Side-chain swaps in a minibinder for a Lentzea TetR/AcrR regulator

The target is a TetR/AcrR family transcriptional regulator from Lentzea. Its site is a mostly helical surface, with hydrophobic side chains bordered by arginines and a polar loop.

Target sequence: MDAAEQIIVSKGLSGLTVDDVTGAAGVAKGTFYLYFQSKAHVITALQERVVERLITQQQLLLSRLPEDDWVGRLEAWIVEMINAYMHNAHLHDALFAHAPGDSDVQTGVSAANRHLLMLSTLLSDGADAGAFSIDRPKINAVLLYGAIHGVLDYVVHHDKSIPPDLVIEEACEFGRKLVGAH

Starting 64-residue binder, the first lead: SFSPEEKEKIRERLKKEIEKAKKEGDDDLYEILSFLQKLLERFPDYEDEIIDVIAEVLEKIDQN

All structures and binding changes here are computed, not measured. Each design is made from the current lead and compared with it. Swapped residues are always the binder's, and the partners they touch are the target's.

1. Is binding lost with Lys60→Gln + Asn64→Gln? Lys60 grazes target His41, and Asn64 has no steady partner. Result: No, a gain is predicted, and this becomes the current lead. Gln60 brushes target Tyr35 and Phe36, and Gln64 brushes Gly30. Such faint contacts do not explain the gain.

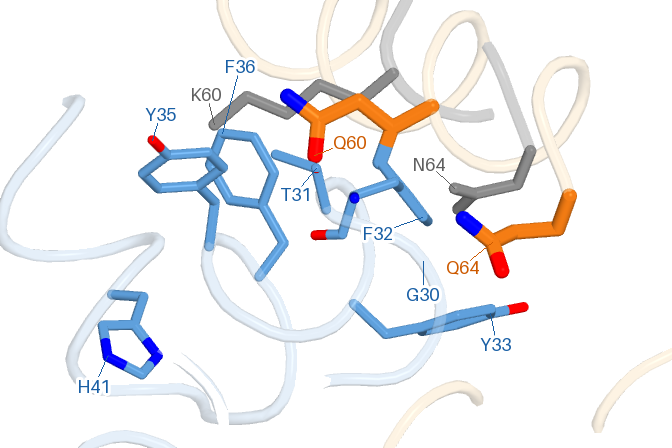
Lys60→Gln + Asn64→Gln near target Gly30, Tyr35, Phe36 and His41, with old side chains gray, new ones orange and target residues blue. In every panel, a dashed line is a polar contact in that particular model; only those that persist from model to model count as bonds in the text.

2. Is Phe35→Ser + Leu36→Ile + Asp45→Met a poorer binder? Phe35 rests on target Lys39, Val42 and Ile43, and Leu36 on Val42. Asp45 hydrogen-bonds to His87 and, through a backbone contact, Arg53. Result: Yes, a far poorer one in prediction, with no reliable bound arrangement. Losing the ring probably uncovers a hydrophobic patch, though the other swaps may contribute.

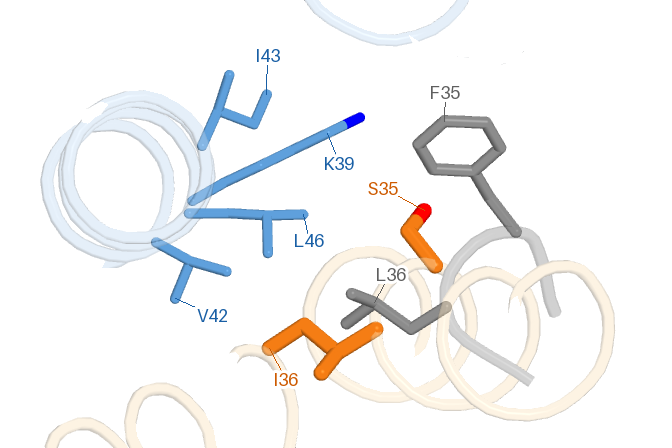
Phe35→Ser + Leu36→Ile beside target Lys39, Val42 and Ile43.

3. Does binding rise after Ile32→Asp + Phe43→Lys? Ile32 lies against target Ser38, and Phe43 against His90 and Leu91. Result: No, predicted binding falls sharply, and the binder's placement is uncertain. Both swaps put charge where nonpolar groups sat, which may be costly to bury.

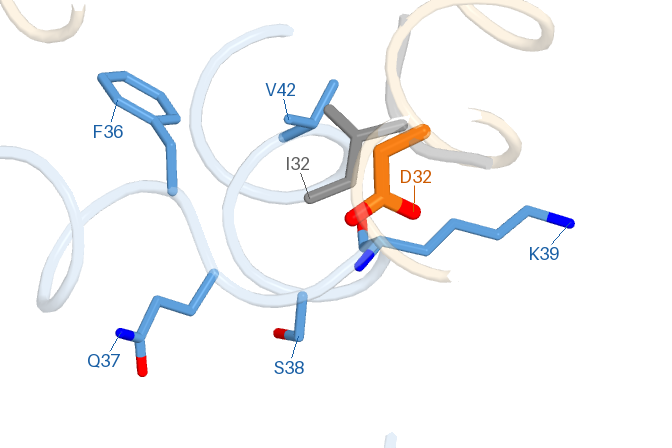
Ile32→Asp, overlaid on the earlier pose, near target Gln37, Ser38 and Lys39.

4. What happens to binding with Ile32→Leu + Tyr46→Trp + Glu56→Ala? Ile32 meets target Ser38. Tyr46 contacts Val50, Arg53 and Leu91 and hydrogen-bonds to Asn88. Glu56 touches Phe36 and forms a salt bridge with Arg49. Result: It is predicted to go down. Leu32 shifts to target Lys39 and Val42, and Trp46 keeps the tyrosine's partners. Ala56 loses the salt bridge and binder Asp45 its bond to His87, which may account for the decline.

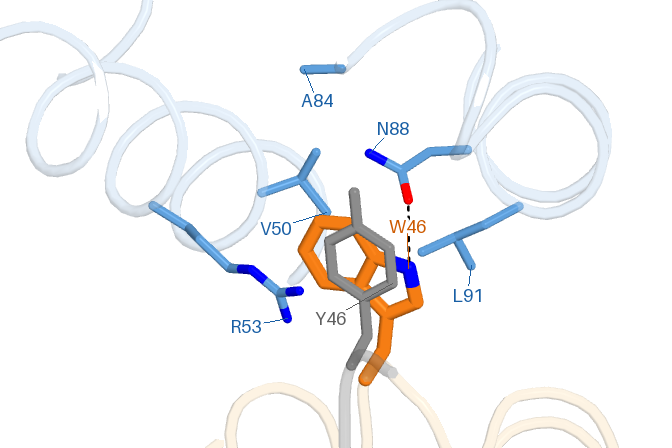
Tyr46→Trp among target Val50, Arg53, Asn88 and Leu91.

5. Is binding lost with Phe35→Ile + Asp52→Glu + Gln60→Ala? Phe35 covers target Lys39, Val42 and Ile43, Asp52 pairs with Arg49, and Gln60 skims Tyr35 and Phe36. Result: Yes, modelled binding declines steeply, leaving no trustworthy complex. Isoleucine is hydrophobic but may lack the ring's reach; its effect is not isolated here.

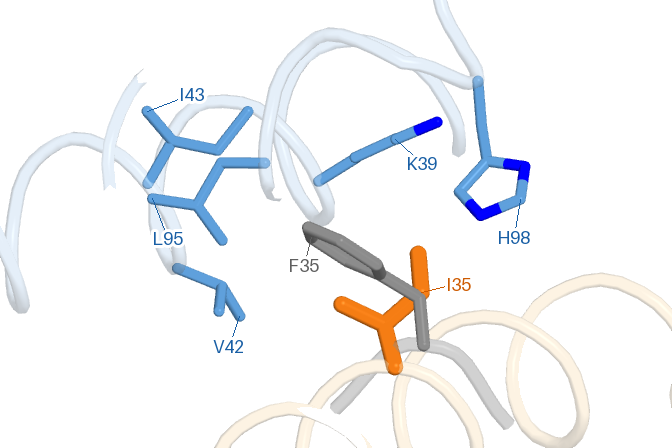
Phe35→Ile facing target Lys39, Val42 and Ile43.

6. Is Val53→Leu + Gln60→Tyr a poorer binder? Val53 nestles against target Ala45 and Leu46, while Gln60 lightly meets Tyr35 and Phe36. Result: Yes, it is expected to be much poorer, and it docks in no dependable way. Both replacements are bulkier and may hold the binder's third helix off the target.

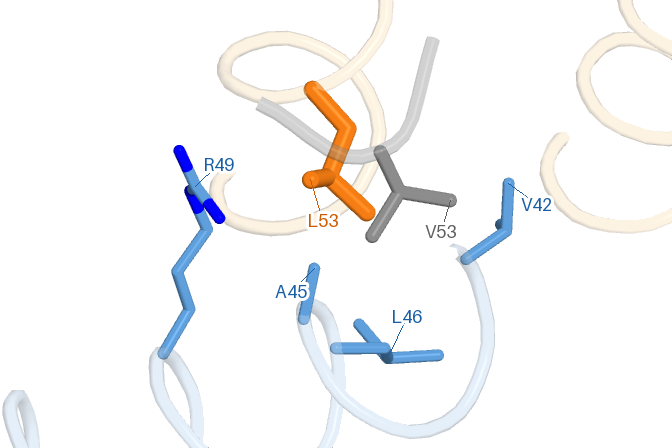
Val53→Leu next to target Ala45 and Leu46.

7. Does binding rise after Leu29→Trp + Leu39→Asn + Gln64→His? Leu29 has no regular partner, Leu39 grazes target Leu46 and Leu91, and Gln64 grazes Gly30. Result: No, it falls in the prediction. Trp29 reaches target Leu34, but Asn39 only brushes Leu91 and His64 has no lasting contact. A small polar amide probably suits the target's leucines poorly.

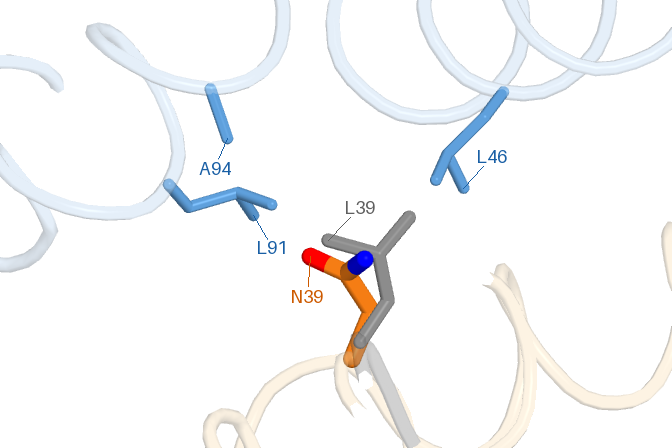
Leu39→Asn near target Leu46, Leu91 and Ala94.

8. What happens to binding with Asp28→Asn + Ile32→Ser? Asp28 makes no steady contact, and Ile32 leans on target Ser38. Result: It is predicted to go up, making this the current lead. Ser32 hydrogen-bonds to the target backbone at Gln37, Ser38 and Lys39. Asn28 brushes Gln37, and binder Glu31 now meets Lys39. A small hydroxyl plausibly suits the backbone exposed where the loop enters a helix, though the two swaps are not tested apart.

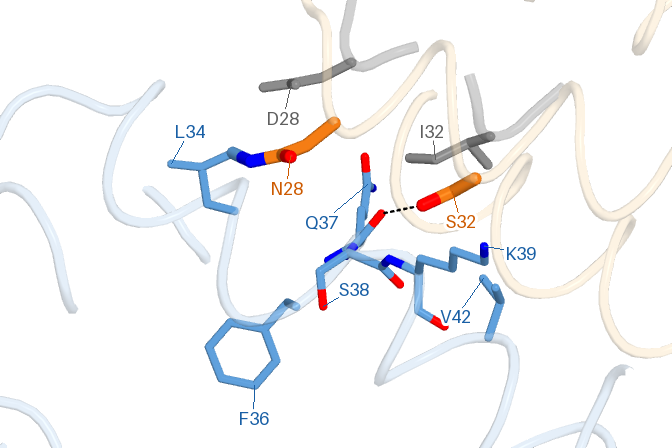
Asp28→Asn + Ile32→Ser beside target Gln37, Ser38 and Lys39.

9. Is binding lost with Glu49→Leu + Ile61→Ser? Glu49 lies along target Arg49 and forms a salt bridge with Arg53, while Ile61 grazes Tyr33. Result: Yes, computed binding declines. Leu49 contacts both arginines and Val50 but cannot pair with a charge, a likely cost. Ser61 has no steady partner. Nearby contacts reshuffle, with binder Tyr46 leaving target Arg53 and binder Ile50 leaving Leu46.

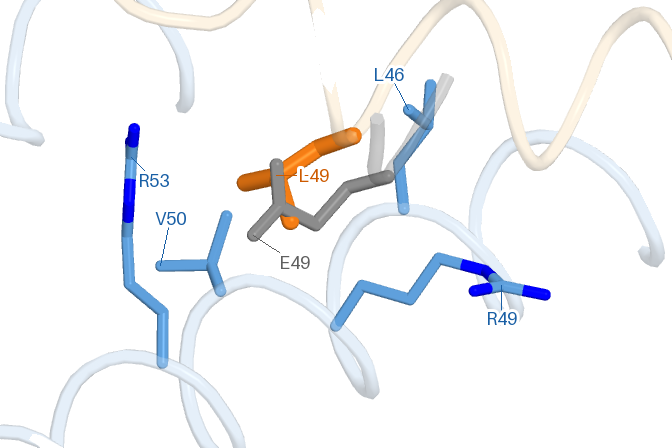
Glu49→Leu near target Arg49, Val50 and Arg53.

10. Is Asp52→Glu + Val57→Ala a poorer binder? Asp52 forms a salt bridge with target Arg49, and Val57 lightly touches Gln37 and Val42. Result: Yes, a poorer one is predicted. Glu52 keeps the bridge, Ala57 settles on target Phe36, and binder Ser32 adds contacts with the loop. The contacts leave this decline unexplained.

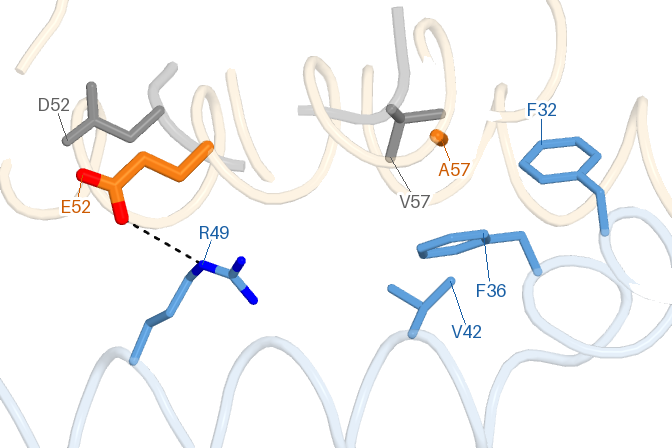
Asp52→Glu + Val57→Ala with target Phe36, Val42 and Arg49.

11. Does binding rise after Phe43→Lys + Tyr46→Trp + Glu49→Phe? Phe43 sits on target His90 and Leu91. Tyr46 spans Val50, Arg53, Asn88 and Leu91, and Glu49 pairs with Arg53. Result: No, modelled binding falls a long way, and no convincing complex forms. Placing a charge by Leu91 and removing the acid beside Arg53 could both hurt.

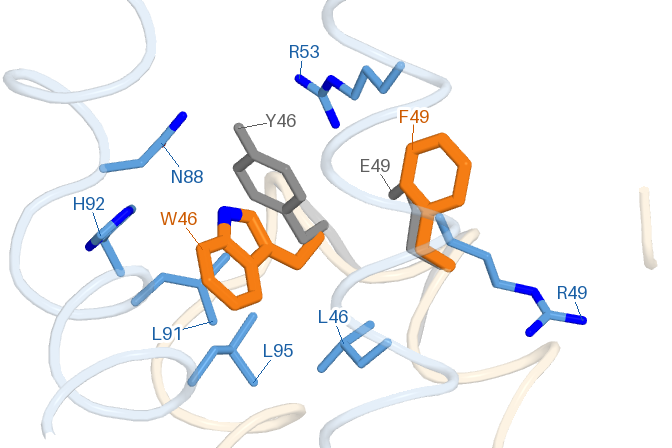
Tyr46→Trp + Glu49→Phe, overlaid on the earlier pose, near target Arg49, Arg53, Asn88 and Leu91.

12. What happens to binding with Phe43→Leu + Gln60→Asn? Phe43 contacts target His90 and Leu91, and Gln60 now hydrogen-bonds to Gln37. Result: It is expected to go far down. Leu43 touches target Leu91 and Ala94 but misses His90. Asn60 trades the hydrogen bond for contact with Tyr33, and binder Tyr46 slips off Arg53. The smaller side chains may fall short of their former partners.

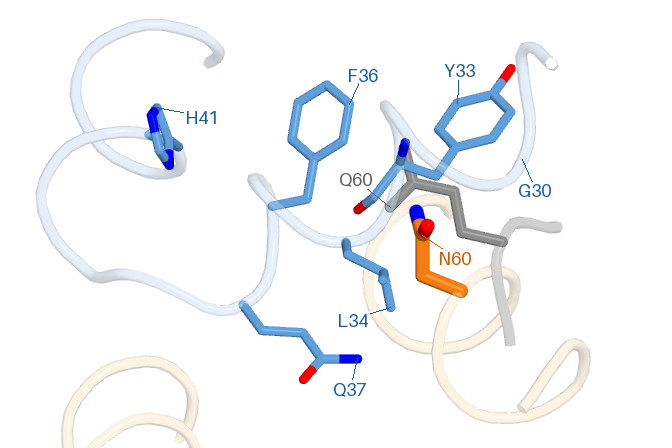
Gln60→Asn near target Tyr33 and Gln37.

13. Is binding lost with Val57→Leu + Gln64→Trp? Val57 skims target Gln37 and Val42, and Gln64 rests on Tyr33. Result: Yes, predicted binding declines heavily, with no clear docking position. The end of the binder may have little room for added bulk.

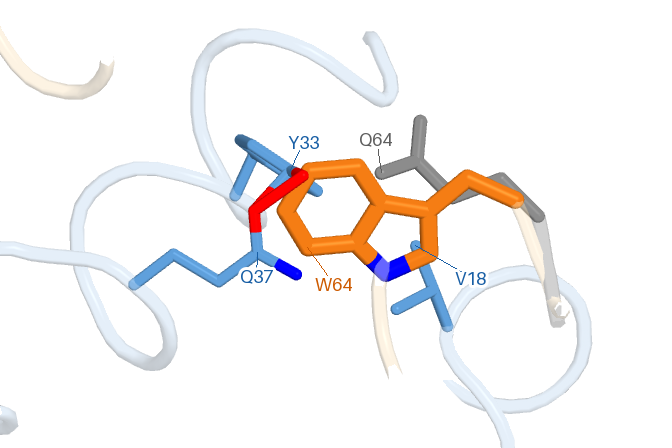
Gln64→Trp, overlaid on the earlier pose, near target Val18, Tyr33 and Gln37.

14. Is Phe35→Gln + Asp45→Gln + Gln60→Met a poorer binder? Phe35 covers target Lys39, Val42, Ile43 and Leu95. Asp45 has a backbone hydrogen bond with Arg53, and Gln60 bonds to Gln37. Result: Yes, far poorer as modelled, and its position is unresolved. Serine, isoleucine and glutamine at binder position 35 all accompany large losses, suggesting the ring matters, though none is tested alone.

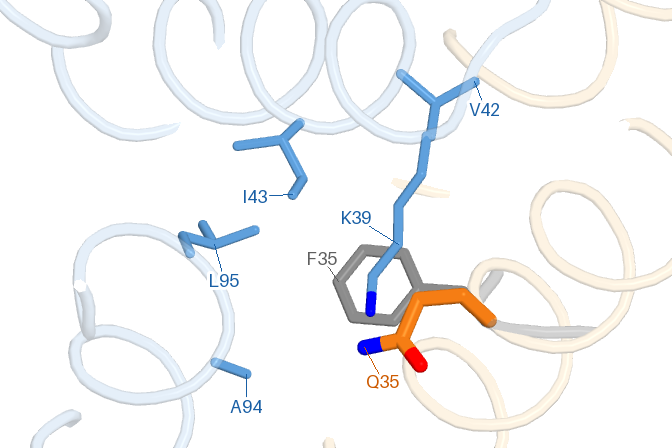
Phe35→Gln, overlaid on the earlier pose, by target Lys39, Val42, Ile43 and Leu95.

15. Does binding rise after Leu39→Tyr + Asp52→Gly + Gln63→Ala? Leu39 only grazes target Leu46, Leu91, Ala94 and Leu95. Asp52 pairs with Arg49, and Gln63 has no steady partner. Result: Yes, predicted binding rises, and this becomes the current lead. Tyr39 sits firmly against all three leucines, Gly52 gives up the salt bridge, and Ala63 stays clear. The ring probably fills space that leucine and asparagine leave open, but the gain belongs to the swaps together.

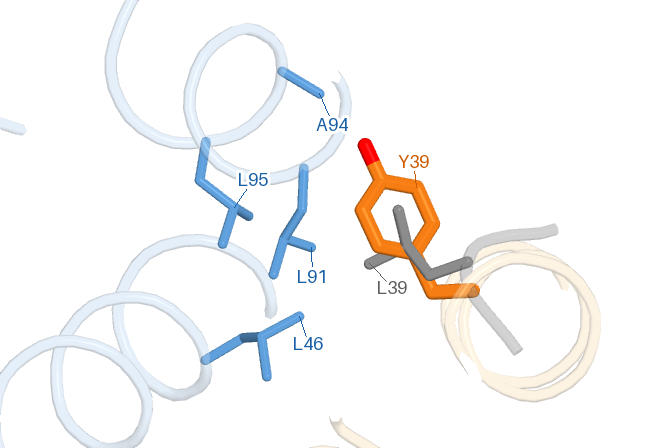
Leu39→Tyr among target Leu46, Leu91, Ala94 and Leu95.

16. What happens to binding with Ser32→Lys + Glu49→Gln + Val53→Leu? Ser32 bonds to the backbone of target Ser38 and Lys39, Glu49 pairs with Arg53, and Val53 fits against Ala45 and Leu46. Result: It is predicted to go far down, with no credible bound structure. Losing the hydroxyl, neutralizing the acid and crowding target Ala45 are all plausible causes.

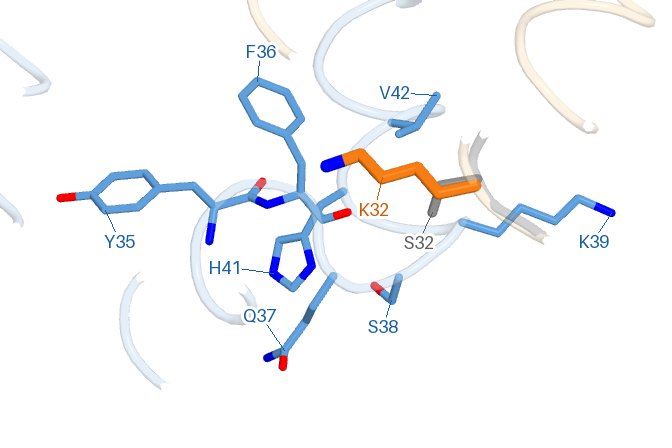
Ser32→Lys, overlaid on the earlier pose, near target Gln37, Ser38 and Lys39.

Design 15 is the best overall, with a confidently modelled interface and far better predicted binding than the start. It carries Asp28→Asn + Ile32→Ser + Leu39→Tyr + Asp52→Gly + Lys60→Gln + Gln63→Ala + Asn64→Gln.

Final sequence: SFSPEEKEKIRERLKKEIEKAKKEGDDNLYESLSFLQKYLERFPDYEDEIIGVIAEVLEQIDAQ

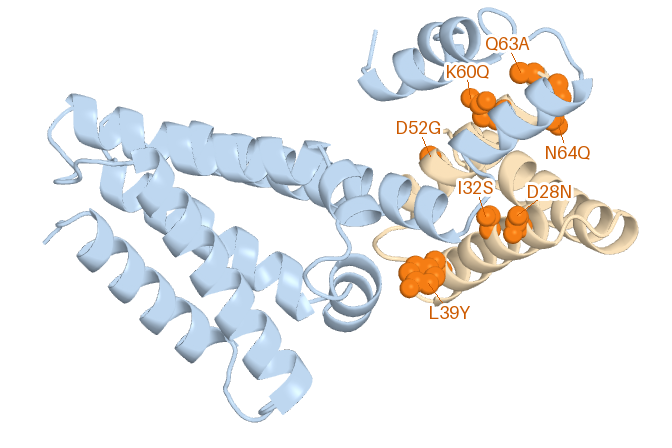
The final complex, with the target pale blue, the binder pale orange and side chains that differ from the start as orange spheres.

The predictions favor aromatic rings over this target's hydrophobic surface: binder Phe35 on target Val42 and Ile43, Tyr39 on Leu46, Leu91 and Leu95, Phe43 on His90 and Leu91, and Tyr46 between Val50 and Leu91. Binder Leu36 and Ile50 add aliphatic contacts with target Val42 and Leu46. At the edges, they favor a small hydroxyl at binder position 32 for the target's loop backbone, glutamine at 60, and glutamates at 49 and 56 for target Arg53 and Arg49, respectively. The acid at binder position 52 appears dispensable.

They disfavor replacing the rings at binder positions 35 and 43, putting charge at 32, removing those glutamates, or enlarging the valines at 53 and 57. Because every design combines swaps, each of these preferences is an inference.